# Side-chain changes in a minibinder against a DUF4180 domain-containing protein

The site on this DUF4180 domain-containing protein posed a problem of mixed chemistry. Its helices placed leucine, methionine and valine beside glutamine and glutamate, and a neighboring loop carried an arginine. A binder had to cover nonpolar surface without stranding polar groups away from water or a partner.

Target sequence: MPDEVRELAGVTVLVCDPAGPPVATVQDALDLIGAAFLGAQVVAVPASRLNEDFFSLGTRFAGEVMQKFVNYRLRLAVLGDISRHLAASSALRALVHESNRAEHVWFLPDLDALESRLTTPT

Starting minibinder, 84 residues: IPIPVPLERLAREFQKALEHFGIHGVSEDEIERVAKRYVEPSEEYPGKYLASFEDLQGIAAELVGDDPGKQEAVAPIVWLAIAM

Computed backbone of the complex, before any changes:
């Protein structure tokens, strides 16, 4: 299925299809941000569409993507099981922990968790 | 787009991030001195400094040793914390 806009808890979310093309470059992330400008406030990206570089922080890919979402005042939700990446990197564990406490980028297991997060004002 | 932030708040956020990585004992004053090499006072918001993401990367690189994963994690952590 293509990426589609849905409303979750009164928030407009661009829900990216797990079967969609990889989000492997900063330009790919900017394309999603561009698609979100049609009315979405949050972009939900399946972790399976992100490559190893995103979760390997020394590549700078995750930092650059997060910086773009903050700059464009959009929220990013990475959805899915990232336990193998967390096991491999204490830096990633710290980033995910702090990111989930903030308001711009979240790492969550699924869309239900995202909906719950959006119903809990911060 | 650079974020206007009080220098003291910026230093506290860096200190918290460093502590996540087990880097203790770096004072807020030391972090402020490092940060001043990168950030510029804001003309529009007196008492605040303009912090770009690139500034945060430079500051993080000075404060974290030779660990690229930690260096690249600190700047986004601080960036997310000071964005409103």
């Amino acid at each position: 299925m293509p990426d589609e806009v849905r409303e979750l808890a009164g928030v407009t979310v661009l829900v990216c299809d797990p079967a969609g093309p990889p989000v492997a470059t900063v330009q790919d992330a900017l394309d999603l941000i561009g698609a979100a400008f049609l009315g979405a406030q949050v972009v939900a990206v399946p972790a399976s569409r992100l490559n190893e570089d995103f979760f390997s922080l020394g590549t700078r890919f995750a930092g650059e993507v997060m910086q773009k979402f903050v700059n464009y005042r959009l929220r990013l939700a990475v959805l899915g099981d990232i336990s193998r990446h967390l096991a491999a990197s204490s830096a990633l564990r710290a980033l995910v922990h702090e990111s989930n406490r903030a308001e711009h980028v979240w790492f969550l297991p699924d869309l239900d968790a995202l909906e719950s997060r959006l119903t809990t004002p911060t | 787009i650079p974020i206007p932030v009080p220098l003291e708040r910026l230093a506290r956020e860096f200190q918290k991030a460093l502590e996540h990585f087990g880097i203790h004992g770096v004072s807020e004053d030391e972090i402020e001195r490092v940060a001043k090499r990168y950030v510029e006072p804001s003309e529009e918001y007196p008492g605040k400094y303009l912090a770009s993401f690139e500034d945060l990367q430079g500051i993080a690189a000075e404060l974290v040793g030779d660990d690229p994963g930690k260096q690249e994690a600190v700047a986004p952590i601080v960036w997310l914390a000071i964005a409103m």

All structures and outcomes here were computed predictions, not measurements, and real binding may differ. Each step changed the template, meaning the best design up to that point, initially the starting minibinder.

## Step 1: E72Y, P76V and I77Y

These changes fell in binder helix 4. Glu72 had formed a salt bridge with target Arg60 and touched Leu57 and Gly58, Pro76 had rested on target Gly63, and Ile77 had met target Leu95 and Glu98. Once they were made, the binder was predicted to grip far more loosely than the template. It found no reliable placement. Lost charge pairing or crowding could have been responsible, but the changes could not be separated.

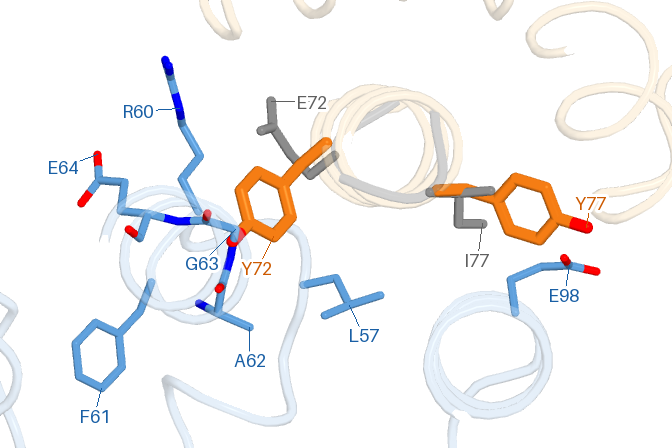
E72Y and I77Y overlaid on the template's pose, with old side chains gray, new ones orange, and target residues including Leu57, Arg60 and Glu98 blue. Each close-up shows one of several predicted models, with close polar atoms joined by dashes; a bond that most other predictions lack is treated as absent in the text.

## Step 2: W79K

Binder Trp79, in helix 4, had lain against target Gln67 and Val70. The verdict on W79K was much weaker predicted binding. No convincing complex emerged, perhaps because lysine put a charge against nonpolar Val70.

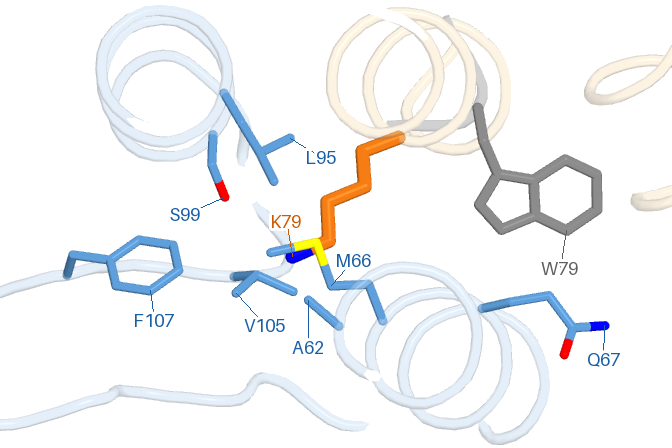
W79K overlaid on the template's pose, near target Met66, Gln67 and Leu95.

## Step 3: H20A

In binder helix 1, His20 had leaned on target Glu98 and hydrogen-bonded to it. Against the target, H20A was predicted to perform on par with the template, which was retained. Ala20 still touched Glu98, while binder Ala83 lost contact with target His104. The hydrogen bond apparently added little, as often happens where water competes.

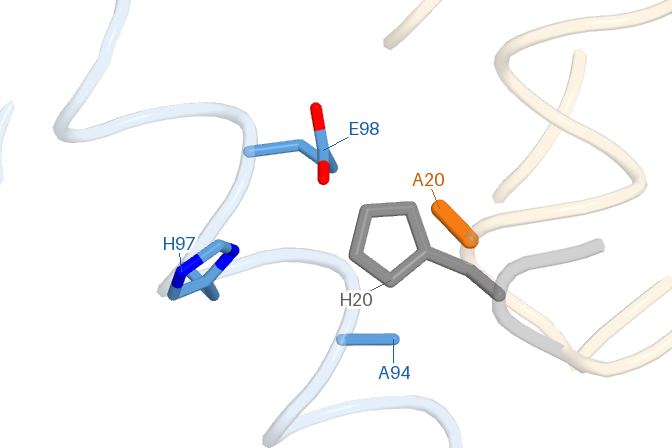
H20A beside target Ala94, His97 and Glu98.

## Step 4: H20Q, P68D and E72V

Binder His20 had bonded to target Glu98, Pro68 in helix 4 had grazed target Gly58, and Glu72 had paired with target Arg60. For predicted binding, the combination was severely detrimental. The binder's position became uncertain. Losing the salt bridge was one plausible cause, though not isolated here.

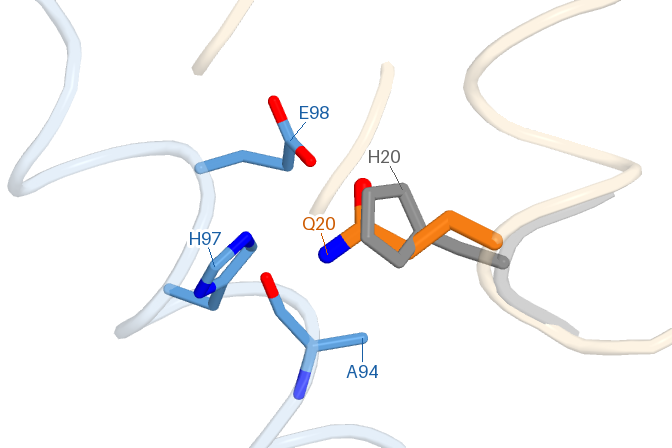
H20Q overlaid on the template's pose, near target Ala94, His97 and Glu98.

## Step 5: F53Q

Phe53, in binder helix 3, had covered target Gly63 and Gln67. With F53Q in place, the expected grip was far looser than the template's. No dependable arrangement was found. Glycine leaves a helix surface open to a flat ring, and flexible, polar glutamine probably covered it poorly.

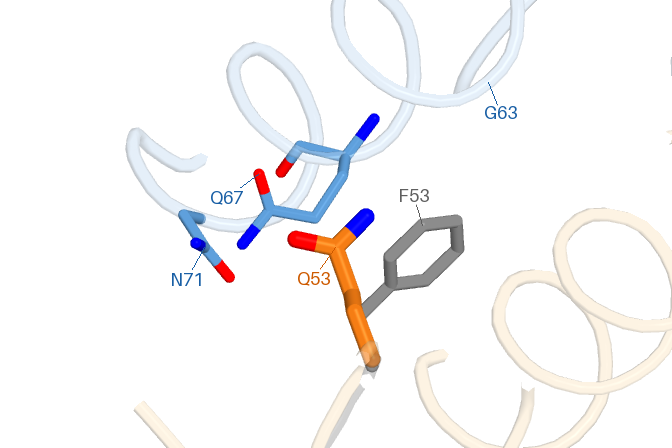
F53Q overlaid on the template's pose, near target Gly63, Gln67 and Asn71.

## Step 6: E72P

This change removed only binder Glu72, which had engaged target Leu57, Gly58 and Arg60. The variant came out far worse in predicted binding and had no settled placement. Proline lacks both the charge and a backbone amide hydrogen, so the salt bridge and the helix may both have suffered.

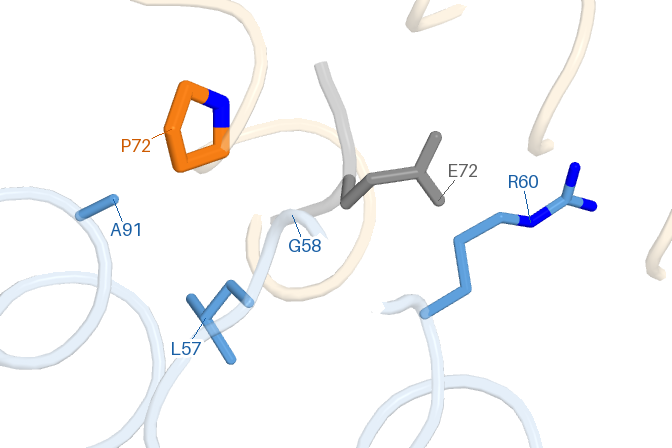
E72P overlaid on the template's pose, near target Leu57, Gly58 and Arg60.

## Step 7: F21V

Phe21, in binder helix 1, had pressed against target Ala91 and Ala94. Against the target, F21V was predicted to outperform the template, and it was carried forward. Val21 only brushed Ala94, so the contacts did not explain the gain. The ring may have been too bulky there.

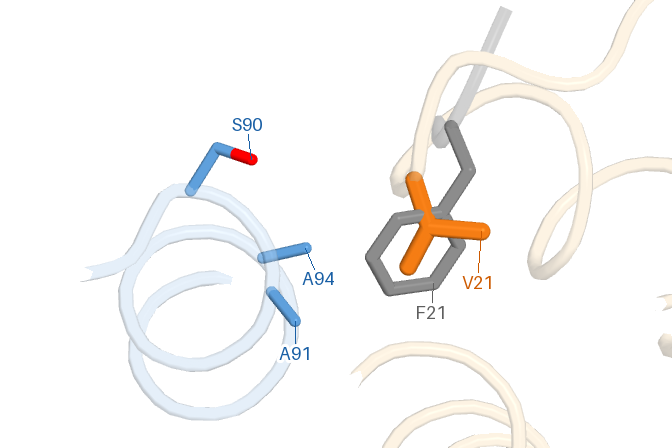
F21V opposite target Ser90, Ala91 and Ala94.

## Step 8: G69D

Gly69, in binder helix 4, had made only glancing contact with target Leu57, Gly58 and Ala91. For predicted binding, G69D was highly beneficial, and it joined F21V in the template. Asp69 hydrogen-bonded to the backbone of target Gly58. A carboxylate suits an exposed backbone amide, and it probably helped fasten the helix to this loop.

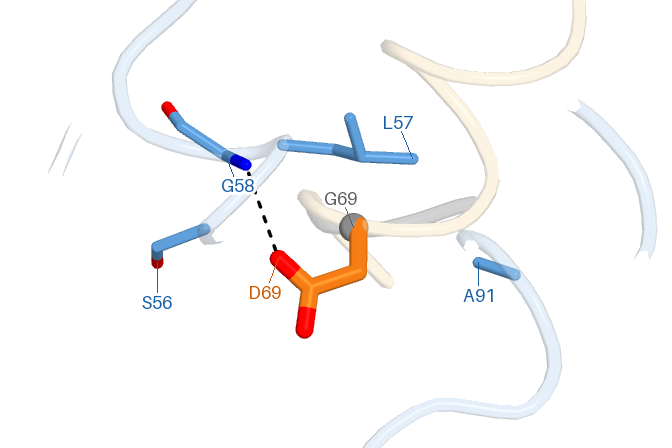
G69D beside target Ser56, Leu57 and Gly58.

## Step 9: E72F

Phenylalanine replaced binder Glu72, the charged partner of target Arg60. After this change, the binder was predicted to hold more loosely than the template. Phe72 still met target Gly58 and Arg60 but lost Leu57 and the salt bridge. Ring packing seemed only a partial substitute for charge pairing.

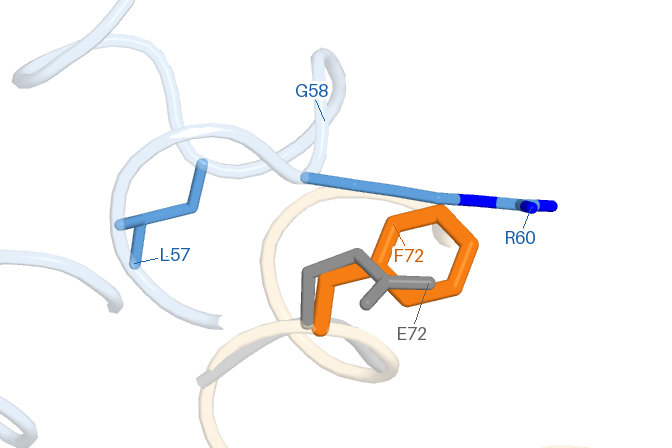
E72F with target Leu57, Gly58 and Arg60.

## Step 10: E72I

The same salt-bridging binder glutamate became isoleucine. The result was far poorer computed binding, with no trustworthy bound arrangement. Besides lacking charge, isoleucine branches close to the backbone, which may have made it fit worse than phenylalanine.

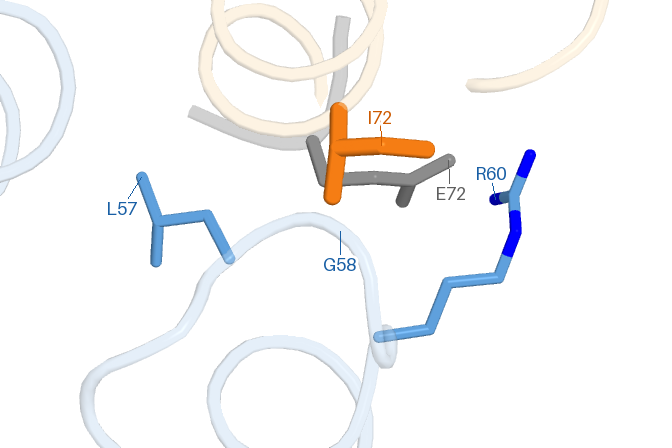
E72I facing target Leu57, Gly58 and Arg60.

## Step 11: Q57F, D69R and I77L

Binder Gln57, in helix 3, had skimmed target Arg60 and Glu64. Binder Asp69 had bonded to target Gly58, and Ile77 had touched target Ala94, Leu95 and Glu98. Against the target, this variant was predicted to fall far below the template. It could not be placed with confidence. Arg69 could have lost the backbone bond and repelled target Arg60, but the other changes may also have contributed.

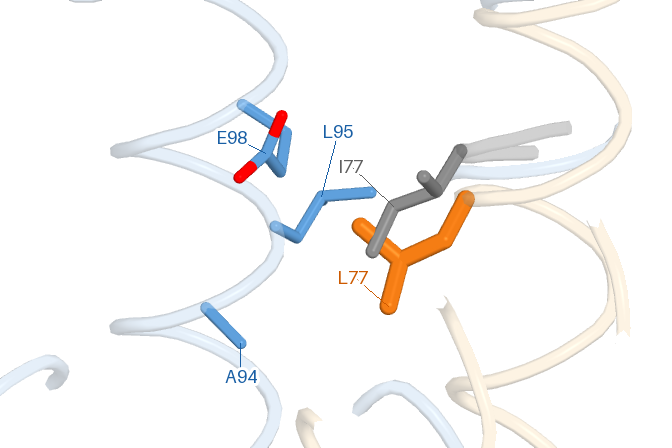
I77L near target Ala94, Leu95 and Glu98.

## Step 12: H20S, F53L and A73T

Binder His20 had bonded to target Glu98, Phe53 had covered target Gly63 and Gln67, and Ala73 in helix 4 had sat against target Ala91. Together, the changes were strongly detrimental to modelled binding. No clear docking position remained. Loss of the ring and crowding by threonine were both possible reasons.

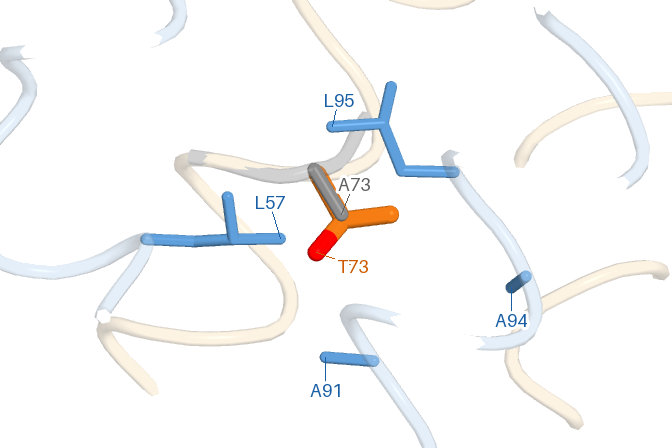
A73T among target Leu57, Ala91, Ala94 and Leu95.

## Step 13: P76L

Binder Pro76 had contacted target Gly63 and Leu95 in this template. Once P76L was made, the predicted grip tightened, and the change was kept. Leu76 preserved those contacts and reached target Met66, while binder Glu72 lost its contact with target Gly58. Either added nonpolar packing or a more regular helix could have helped.

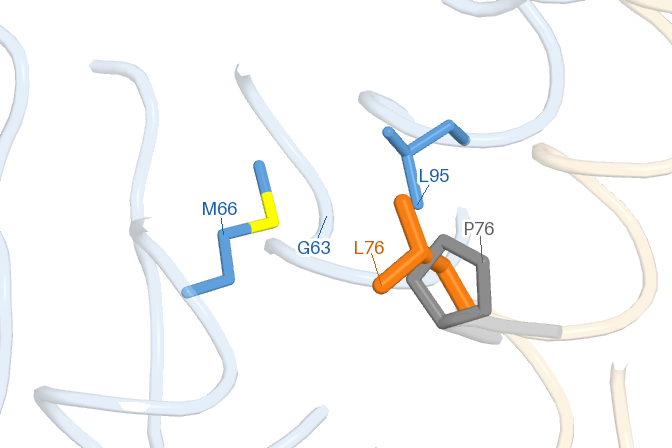
P76L with target Gly63, Met66 and Leu95.

## Step 14: L76A

Alanine replaced binder Leu76, which had spanned target Gly63, Met66 and Leu95. Predicted binding came out about the same, and the template kept leucine. Ala76 touched only Leu95, while binder Gln57 settled against target Arg60. Since the shorter side chain sufficed, the previous gain probably owed more to removing proline than to reaching Met66.

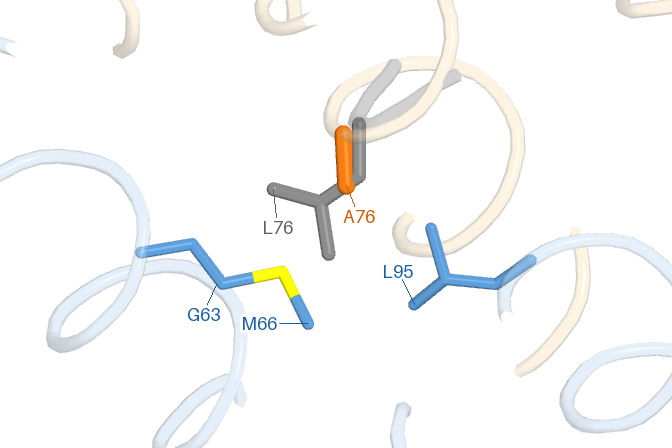
L76A facing target Gly63, Met66 and Leu95.

## Step 15: Q57G, E72V and I77L

Binder Gln57 had lightly touched target Arg60, Glu72 had engaged target Leu57 and Arg60, and Ile77 had met target Ala94, Leu95 and Glu98. Against the target, the variant's predicted performance was far worse than the template's. Gly57 made no lasting contact, Val72 kept its neighbors without the salt bridge, and Leu77 lost Ala94. Binder Leu80 and Ala83 also parted from target Ser99 and His104, respectively. The missing charge fitted earlier results, although glycine might also have loosened helix 3.

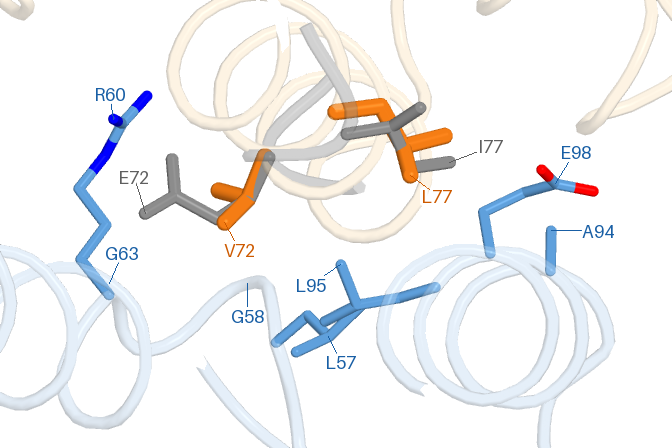
I77L and E72V with target Leu57, Arg60, Leu95 and Glu98.

## Step 16: I1S, H20A and W79L

Ile1, in the binder's N-terminal loop, had grazed target Asn71. Binder His20 had bonded to target Glu98, and Trp79 had lain on target Gln67 and Val70. For predicted binding, the set was beneficial, and the variant became the template.

Ser1 brushed target Gln67 and Asn71, Ala20 still touched Glu98, and Leu79 kept tryptophan's partners. Binder Gln57 gained contact with target Arg60, as did binder Ala83 with target Val70. Binder Leu80 traded target His104 for Val105, and Ile77 lost target Ala94. A smaller nonpolar residue at 79 may have let the helix settle closer, but no single change could be credited.

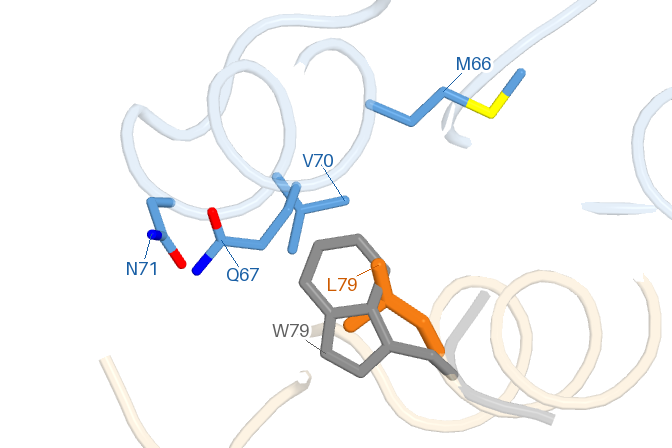
W79L near target Met66, Gln67, Val70 and Asn71.

## The resulting design

The best design overall carried I1S, H20A, F21V, G69D, P76L and W79L. It was predicted to bind far better than the start, with a confidently modelled interface.

Final sequence: SPIPVPLERLAREFQKALEAVGIHGVSEDEIERVAKRYVEPSEEYPGKYLASFEDLQGIAAELVGDDPDKQEAVALIVLLAIAM

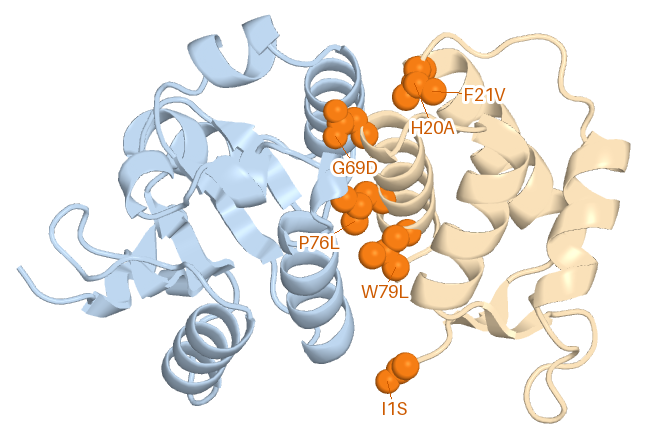
The final complex, with the target pale blue, the binder pale orange, and side chains that differ from the start as orange spheres.

## What this target wanted from a binder

The predictions favored an interface carried mainly by binder helix 4, with acidic residues facing the target's loop: Asp69 for the backbone of Gly58, and Glu72 for Arg60. Farther along, the favored design used nonpolar Ala73, Leu76, Ile77, Leu79 and Leu80, followed by Ala83, to cover a target surface that included Val70, Ala91, Leu95 and Val105. Binder position 76 accepted either leucine or alanine, both good helix formers. Outside that helix, the predictions favored aromatic Phe53 over target Gly63 and preferred valine to phenylalanine at binder position 21, while position 20 needed no hydrogen bond.

The clearest things to avoid in the binder were the loss of Glu72, glutamine at 53, lysine at 79, and proline at 72 or 76. Replacements at 57, 73 and 77 appeared only in combinations with poor predicted binding, so their individual preferences remained open.